A tyrosine on a strand of the target offers a binder both a surface to pack against and backbone groups for hydrogen bonds. The target is translation initiation factor IF-3 from the Parcubacteria group, possibly a single domain of it, and the binder is a 63-residue minibinder. All structures and binding effects described here are computed, and none is measured.

Target sequence: MNPKTKINHQIRAKELRVLTDTGENYGVLSLSEALAKAQELGLDLIEISPNAEPPVAKIMDYGKFQYQQSKKLKEAKSRAHVTETKSLQVKIGTSEHDLELKAKNASKWLKEGHRVKINLFLVGRSKYAEMDFKKERLGRVLTLISEEYKIAGEPVKSPKGLTIILERAAKK

Starting binder: GDEEEDDAMEEIMEIILRFLRRRIRRRLRRGDLSSQTRSAMRAYRQLRRWYREFRRRRRRRAQ

Folding the sequences together gives this model.
């Protein structure tokens, strides 16, 4: 949303330069004249440039204005994409299906430019030899990630295992 | 304690490194030069380097 945007009776300026959505310029009008014109057209008076002298207002449907502003912000956010760190957990008991799902998510996040924090857990020490194949599955997620990656920095100890951070590896 | 955490870390790293080495060898033998194989190779080298450093630091602390 566009905080500080004033519309209709919220506007405090005594005079405004008034435009339409189609670019028609009504020149400088008093606030009462601008409001009357917006009402005549069945639209809203929107103060788009409060710091101009005189302030600039546009006559258009406020819902349409909000939609256009939301769309512009979404597009600008996409171009100024902020790298985030996404997290996932891998345990000895994590099923093969869940490992594949986690790797798919990690691949998606890496493709989107995010870092992926993987918490690899060993649930205590196993006394049973048959558990060794399950322990090897902790490394399996690293082989299932389809987006090319590298490990960022040093692995970090966690309460019951290891935390690693992945980031997208650039490919020529 | 700290010793138990270090034991767990060493075990986890050994398991991961052994798995990655075997999987990479298998893929290379089959001619698999995919991004998954390249990433696994990179991860293996990075983790092996850290594992060696972790063990060296652990030995120094035991003195």
């Amino acid at each position: 949303m566009n905080p500080k945007t004033k519309i209709n009776h919220q506007i405090r300026a005594k005079e405004l330069r008034v435009l339409t959505d189609t670019g028609e310029n009504y020149g400088v009008l008093s606030l009462s004249e601008a409001l009357a014109k917006a009402q005549e057209l069945g639209l809203d008076l929107i103060e788009i440039s409060p710091n101009a002298e005189p302030p600039v207002a546009k006559i258009m449907d406020y819902g349409k204005f909000q939609y256009q502003q939301s769309k512009k912000l979404k597009e600008a956010k996409s171009r100024a994409h902020v790298t985030e760190t996404k997290s996932l957990q891998v345990k000895i008991g994590t099923s093969e299906h869940d490992l594949e799902l986690k790797a798919k998510n990690a691949s998606k996040w890496l493709k989107e430019g995010h870092r992926v924090k993987i918490n690899l857990f060993l649930v205590g020490r196993s006394k049973y030899a048959e558990m060794d194949f399950k322990k090897e599955r902790l490394g399996r997620v690293l082989t299932l990630i389809s987006e090319e990656y590298k490990i960022a920095g040093e692995p970090v100890k966690s309460p019951k295992g290891l935390t690693i951070i992945l980031e997208r590896a650039a490919k020529k | 304690g700290d010793e138990e955490e270090d034991d767990a870390m060493e075990e986890i790293m050994e398991i991961i490194l052994r798995f990655l080495r075997r999987r990479i060898r298998r893929r290379l033998r089959r001619g698999d030069l995919s991004s998954q194989t390249r990433s696994a190779m990179r991860a293996y080298r990075q983790l092996r380097r850290w594992y060696r450093e972790f063990r060296r630091r652990r030995r120094r602390r035991a003195q």

The binder's first helix lies along the target helix spanning K135 to L144 and also reaches K157 and L162. Its second helix follows the target from S146 to P155, passing that tyrosine, Y149. Each mutant is compared with the parent sequence, meaning the best design so far. Swaps are always in the binder.

## Mutant 1

Against the parent sequence, R to Y at position 42 with L to E at position 47 likely loses heavily on binding. No reliable pose emerges, so only the old contacts offer clues. Binder R42 forms a salt bridge with target E148 and a hydrogen bond to the Y149 backbone, while binder L47 rests on target I151. Removing the charge pair and placing an acid against a hydrophobic side chain could both be costly.

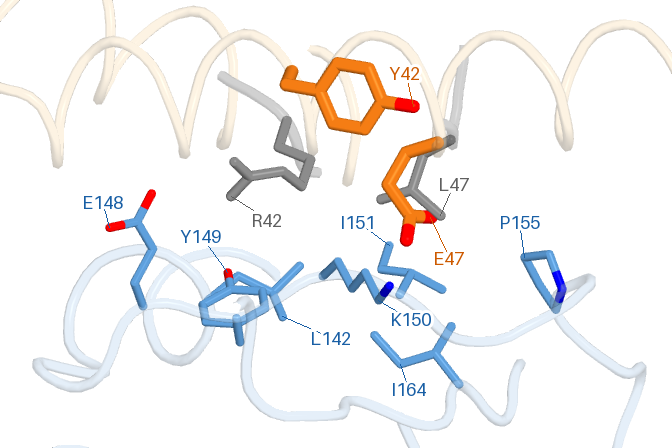
R to Y at position 42 and L to E at position 47, overlaid on the parent pose near target E148, Y149 and I151, with old side chains gray, new ones orange and target residues blue. Each close-up shows one of several predicted models, with close polar atoms joined by dashes; a bond that most other predictions lack is treated as absent in the text.

## Mutant 2

With M to F at position 9 and A to L at position 43, the binder is probably looser than the parent sequence. Both side chains reach further: F9 adds target P155 and V156, and L43 adds target L142 and Y149. However, binder R22 loses its salt bridge to target E136, and binder R27 its hydrogen bond to the T143 backbone. The added bulk may shift the first helix.

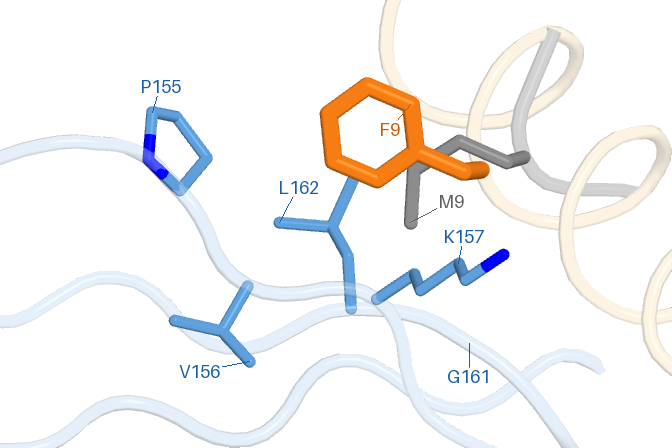
M to F at position 9, beside target P155, V156, K157 and L162.

## Mutant 3

Introducing R to L at position 27 and F to Y at position 54 leaves predicted affinity about the same. The binder gives up the hydrogen bond from R27 to the target's T143 backbone, and its new Y54 only grazes target K157. Neither position appears to carry much of the interface, and the parent sequence stays.

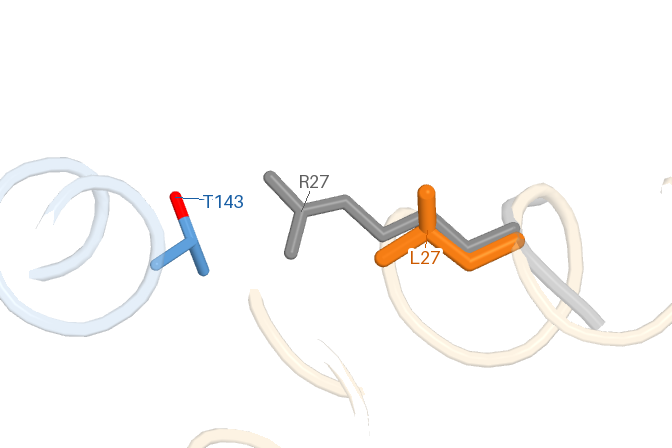
R to L at position 27, near target T143.

## Mutant 4

Against the parent sequence, R to V at position 23 with W to Y at position 50 likely wins on binding. Binder R23 sits close to target R140, and valine removes this pairing of positive charges while still touching target T143. Binder Y50 covers target E154 and P155 as tryptophan does, and binder I12 gains target L138. Relief of repulsion is a plausible cause, although neither swap is tested alone. Both enter the parent sequence.

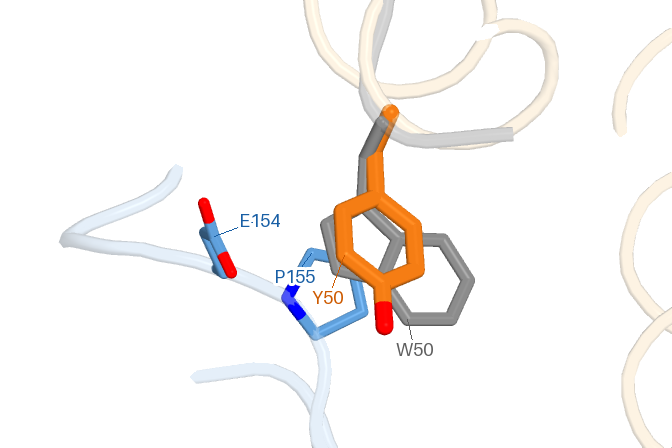
W to Y at position 50, against target E154 and P155.

## Mutant 5

The mutant with E to L at position 5 and I to T at position 15 is probably far looser than the parent sequence, and it has no dependable pose. In the parent, binder E5 touches target P159, and binder I15 lies against target K135 and E136. Threonine is smaller, more polar and less suited to a helix, so it may cover the carbon stems of those residues poorly. A contribution from the leucine cannot be excluded.

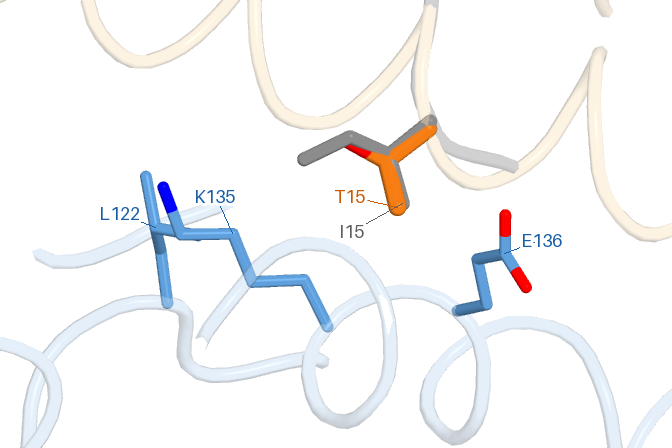
I to T at position 15, overlaid on the parent pose beside target L122, K135 and E136.

## Mutant 6

Introducing M to D at position 9 and I to Y at position 15 decreases predicted affinity. Binder M9 spans target P155, K157 and L162, whereas the short, charged aspartate reaches only K157. Binder Y15 keeps target K135 and E136 and adds a hydrogen bond to D132. That gain may not offset the lost nonpolar packing, or the ring may itself fit poorly.

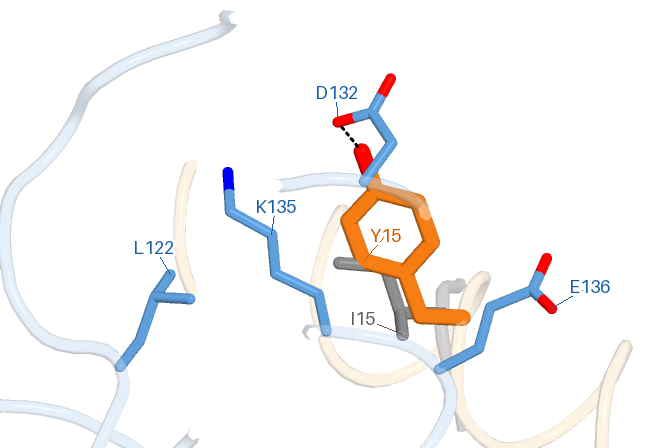
I to Y at position 15, beside target D132, K135 and E136.

## Mutant 7

Against the parent sequence, E to R at position 11 with I to L at position 12 likely loses by a wide margin, and the binder's placement becomes uncertain. Binder E11 forms a salt bridge with target K135, so arginine would turn attraction into repulsion, even though the acidic D132 is also nearby. Binder I12 fits against target L138 and L162, where leucine's different branching may matter. The two effects cannot be separated.

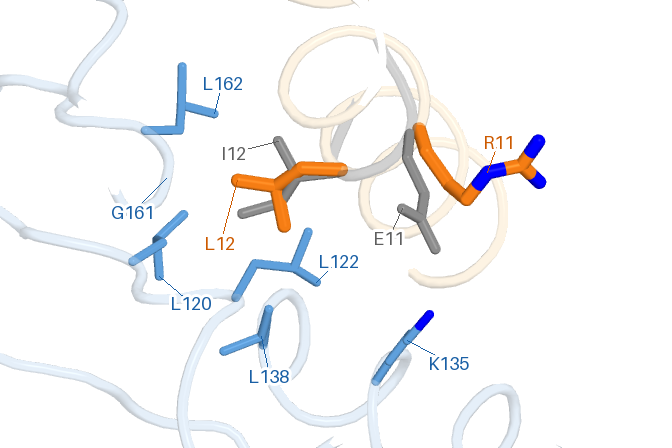
E to R at position 11 and I to L at position 12, overlaid on the parent pose near target K135, L138 and L162.

## Mutant 8

With M to Y at position 9 and S to N at position 39, the binder is probably tighter than the parent sequence. Binder Y9 retains methionine's partners, target P155, K157 and L162. The clearer change is at position 39, where serine bonds only to the target's Y149 backbone and asparagine bonds to the backbone of I145, E147 and Y149. Its amide can both donate and accept hydrogen bonds, which likely suits this junction of loop and strand. The gain belongs to the pair, and both swaps are carried forward.

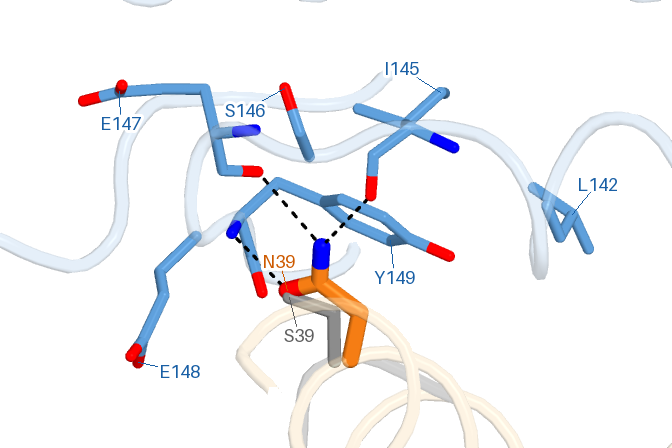
S to N at position 39, beside target residues I145 through Y149.

## Mutant 9

Introducing F to Y at position 19 and S to A at position 35 leaves modelled affinity essentially unchanged. Binder Y19 lies over target E136, G139, R140 and T143 like the phenylalanine, and adds a hydrogen bond to R140. Binder A35 loses serine's bond to the target's S146 backbone. These changes may cancel, or both may be minor. Neither swap is kept.

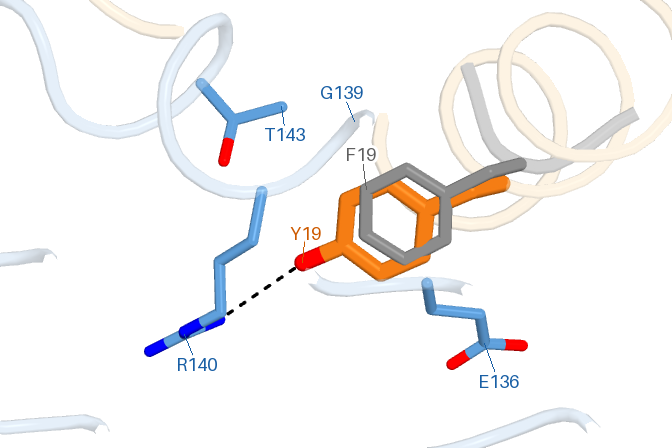
F to Y at position 19, over target E136, G139, R140 and T143.

## Mutant 10

Against the parent sequence, E to W at position 5 with F to L at position 19 likely ties on binding. Binder W5 keeps target K157 and trades S158 and P159 for G161. Binder L19 loses target T143 but still covers E136, G139 and R140, which suggests that this patch does not require an aromatic ring. The parent sequence stands.

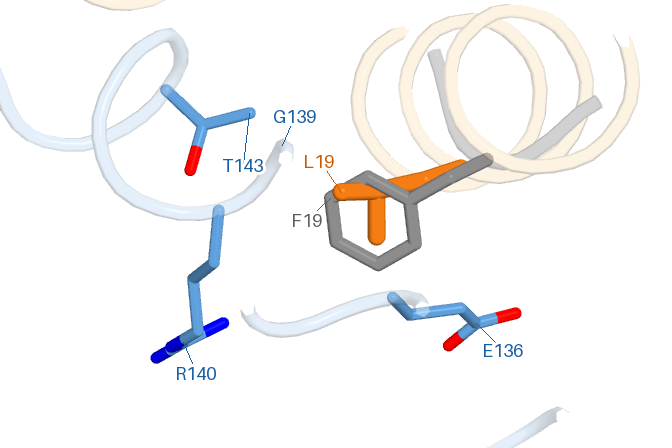
F to L at position 19, with target E136, G139, R140 and T143.

## Mutant 11

The mutant with F to W at position 19 and R to M at position 57 is probably indistinguishable from the parent sequence. Binder W19 occupies the same patch and forms a hydrogen bond to target T143. Binder M57 forfeits the salt bridge to target E154. Position 19 again seems tolerant, and the bridge appears dispensable in this pairing. Neither swap is adopted.

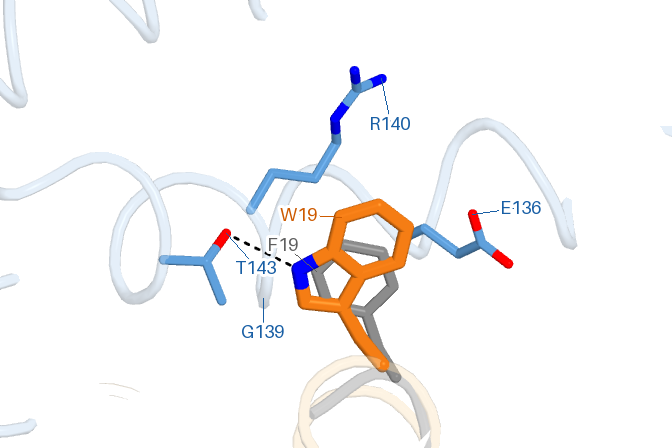
F to W at position 19, alongside target E136, G139, R140 and T143.

## Mutant 12

Introducing Q to L at position 36 and N to F at position 39 lowers predicted affinity. Binder L36 keeps target S146 but loses T143. Binder F39 rests on target E147 and E148, but its ring cannot replace asparagine's hydrogen bonds. Nearby, binder S35 and R42 lose their bonds to the target backbone, and binder R38 loses its salt bridge to E148. The ring plausibly disturbs this whole polar network.

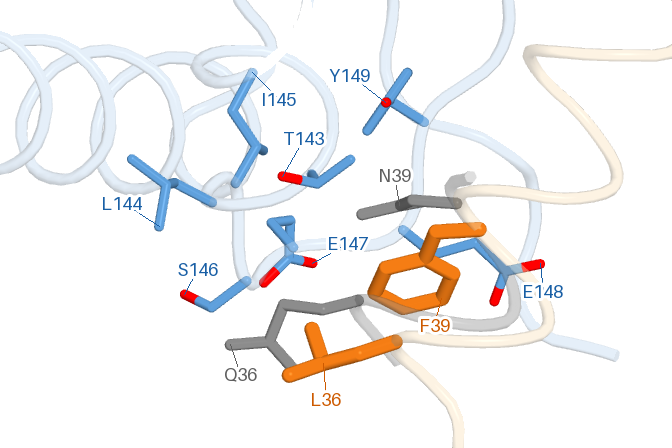
Q to L at position 36 and N to F at position 39, along target T143 through Y149.

## Mutant 13

Against the parent sequence, I to V at position 16 with L to K at position 47 likely loses badly on binding. Binder I16 reaches target G139, whereas the shorter valine makes no lasting contact. Binder K47 loses target P155 and brings a charge against the hydrophobic I151 and I164. Together with mutant 1, this suggests that position 47 rejects charge of either sign, though each case includes a second swap.

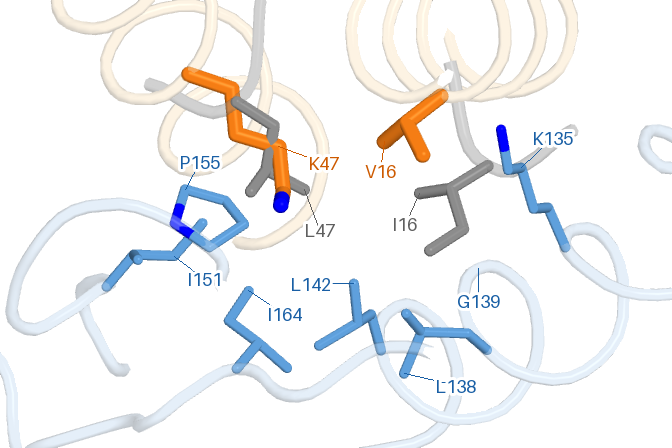
I to V at position 16 and L to K at position 47, near target G139, I151, P155 and I164.

## Mutant 14

With E to Q at position 4 and Q to Y at position 36, binding is probably indistinguishable from that of the parent sequence. Position 4 goes from brushing target P159 to no stable contact. Binder Y36 keeps target S146 and exchanges T143 for L144 and I145. This tolerance at position 36 makes position 39 the likelier source of the loss in mutant 12. The parent sequence is retained.

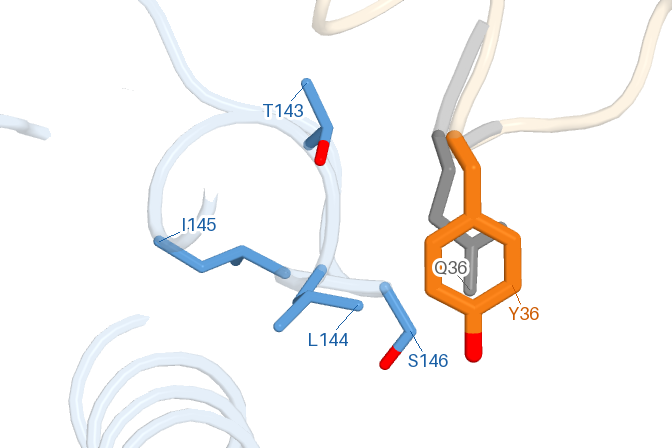
Q to Y at position 36, beside target T143 through S146.

## Mutant 15

Introducing Y to H at position 9 and M to N at position 13 leaves computed affinity about level. Binder H9 touches only target K157, and binder N13 scarcely reaches L162. The contacts do not readily explain why this reduced packing costs so little. The result suggests that tyrosine at position 9 is not essential, and that asparagine at position 39 may matter more in mutant 8. Neither swap is kept.

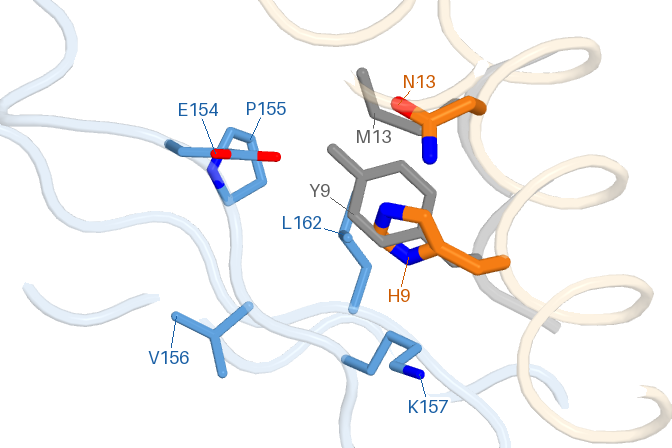
Y to H at position 9 and M to N at position 13, near target P155, K157 and L162.

## Mutant 16

Against the parent sequence, L to I at position 20 with N to D at position 39 likely loses heavily on binding. Binder I20 gains contact with target L142. Binder D39 still rests on target E148 and Y149, but the backbone hydrogen bonds vanish, as does the salt bridge from binder R42 to E148. Aspartate has asparagine's shape without its hydrogen bond donor, and it brings a negative charge near target E147 and E148. That mismatch is the likelier cause.

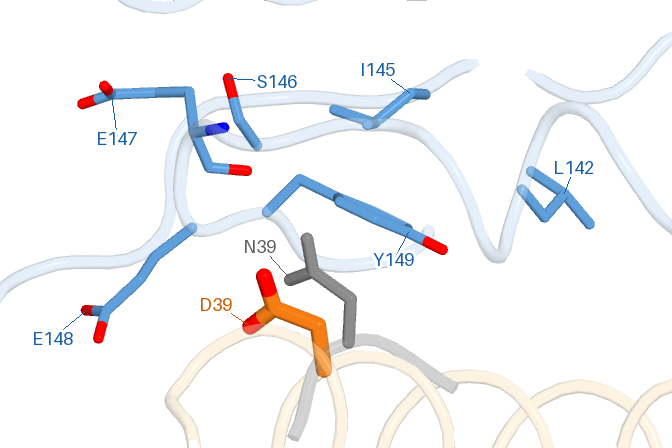
N to D at position 39, beside target I145, E147, E148 and Y149.

## Mutant 17

The mutant with A to V at position 8 and A to G at position 40 is probably on a par with the parent sequence. Binder V8 settles against target G161, at the end of a loop that alanine only skims. Binder G40 gives up a faint contact with target T143, and binder F19 and V23 also lose that residue. These small adjustments bring no evident net benefit, so the parent sequence stays.

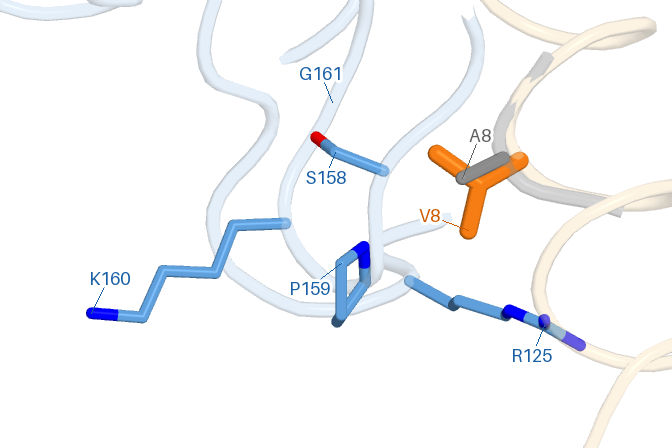
A to V at position 8, beside target S158 through G161.

## Mutant 18

Introducing N to P at position 39 and L to F at position 47 decreases predicted affinity. Binder P39 still touches target E148 and Y149, but it offers no side-chain hydrogen bonds and may strain the second helix. Binder F47 keeps target I151, P155 and I164 and adds L142. The lost backbone bonds plausibly outweigh that packing, although the phenylalanine's own effect is unknown.

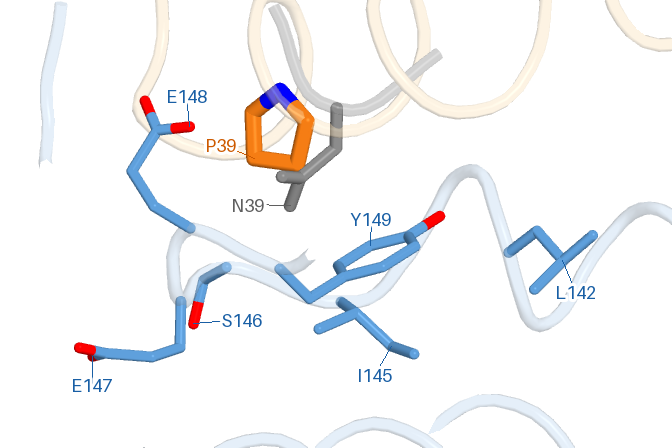
N to P at position 39, next to target residues I145 through Y149.

## Mutant 19

Against the parent sequence, I to V at position 15 with F to L at position 19 likely ties on binding. Binder V15 touches target K135 and E136, while binder L19 retreats to G139 and R140. Valine is close in size to threonine, so if position 15 drives the loss in mutant 5, polarity is a likelier reason than size. Neither swap is carried forward.

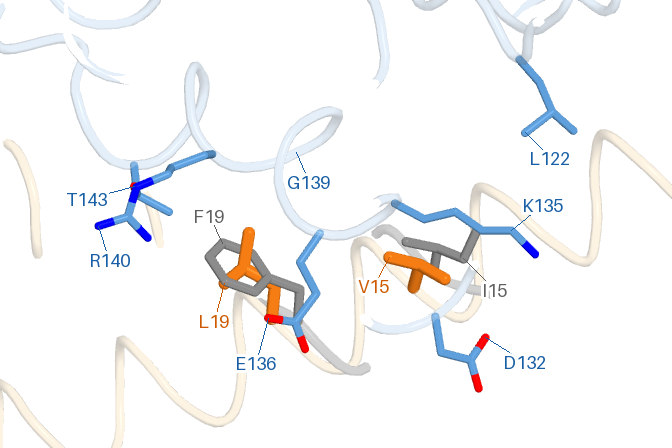
I to V at position 15 and F to L at position 19, along target K135, E136, G139 and R140.

## The final design

The best design overall is mutant 8. It carries M to Y at position 9, R to V at position 23, S to N at position 39 and W to Y at position 50. Its interface is modelled with confidence, and it is predicted to bind far better than the starting binder.

Final binder: GDEEEDDAYEEIMEIILRFLRRVIRRRLRRGDLSSQTRNAMRAYRQLRRYYREFRRRRRRRAQ

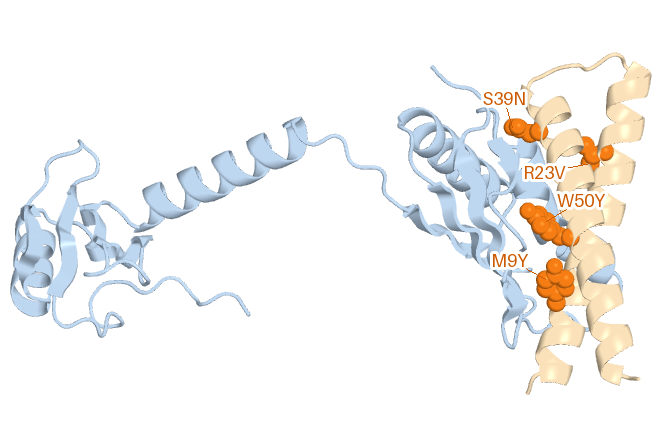
The final complex, with the target pale blue, the binder pale orange and side chains that differ from the start shown as orange spheres.

## What the target wants

On the binder's second helix, the predictions favor asparagine at position 39, bonded to the target backbone at I145, E147 and Y149. Mutants with phenylalanine, proline or aspartate there all fare worse. They also favor keeping R38 and R42 opposite target E148, and an uncharged, hydrophobic residue such as leucine at position 47 against target I151, P155 and I164.

On the first helix, the predictions favor keeping E11 opposite target K135, with isoleucine at positions 12 and 16 and isoleucine or valine at position 15. Position 19 accepts leucine or any of the aromatic residues tried, and a neutral valine at position 23 avoids facing target R140 with another positive charge. Binder positions 4, 27, 36, 54 and 57 appear more forgiving.

Because every mutant carries paired swaps, these assignments remain inferences. Overall, the predictions favor preserving the backbone hydrogen bonds around Y149, keeping charge off the hydrophobic patch at I151 and avoiding like charges across the interface. Added bulk or extra contacts do not by themselves improve predicted binding.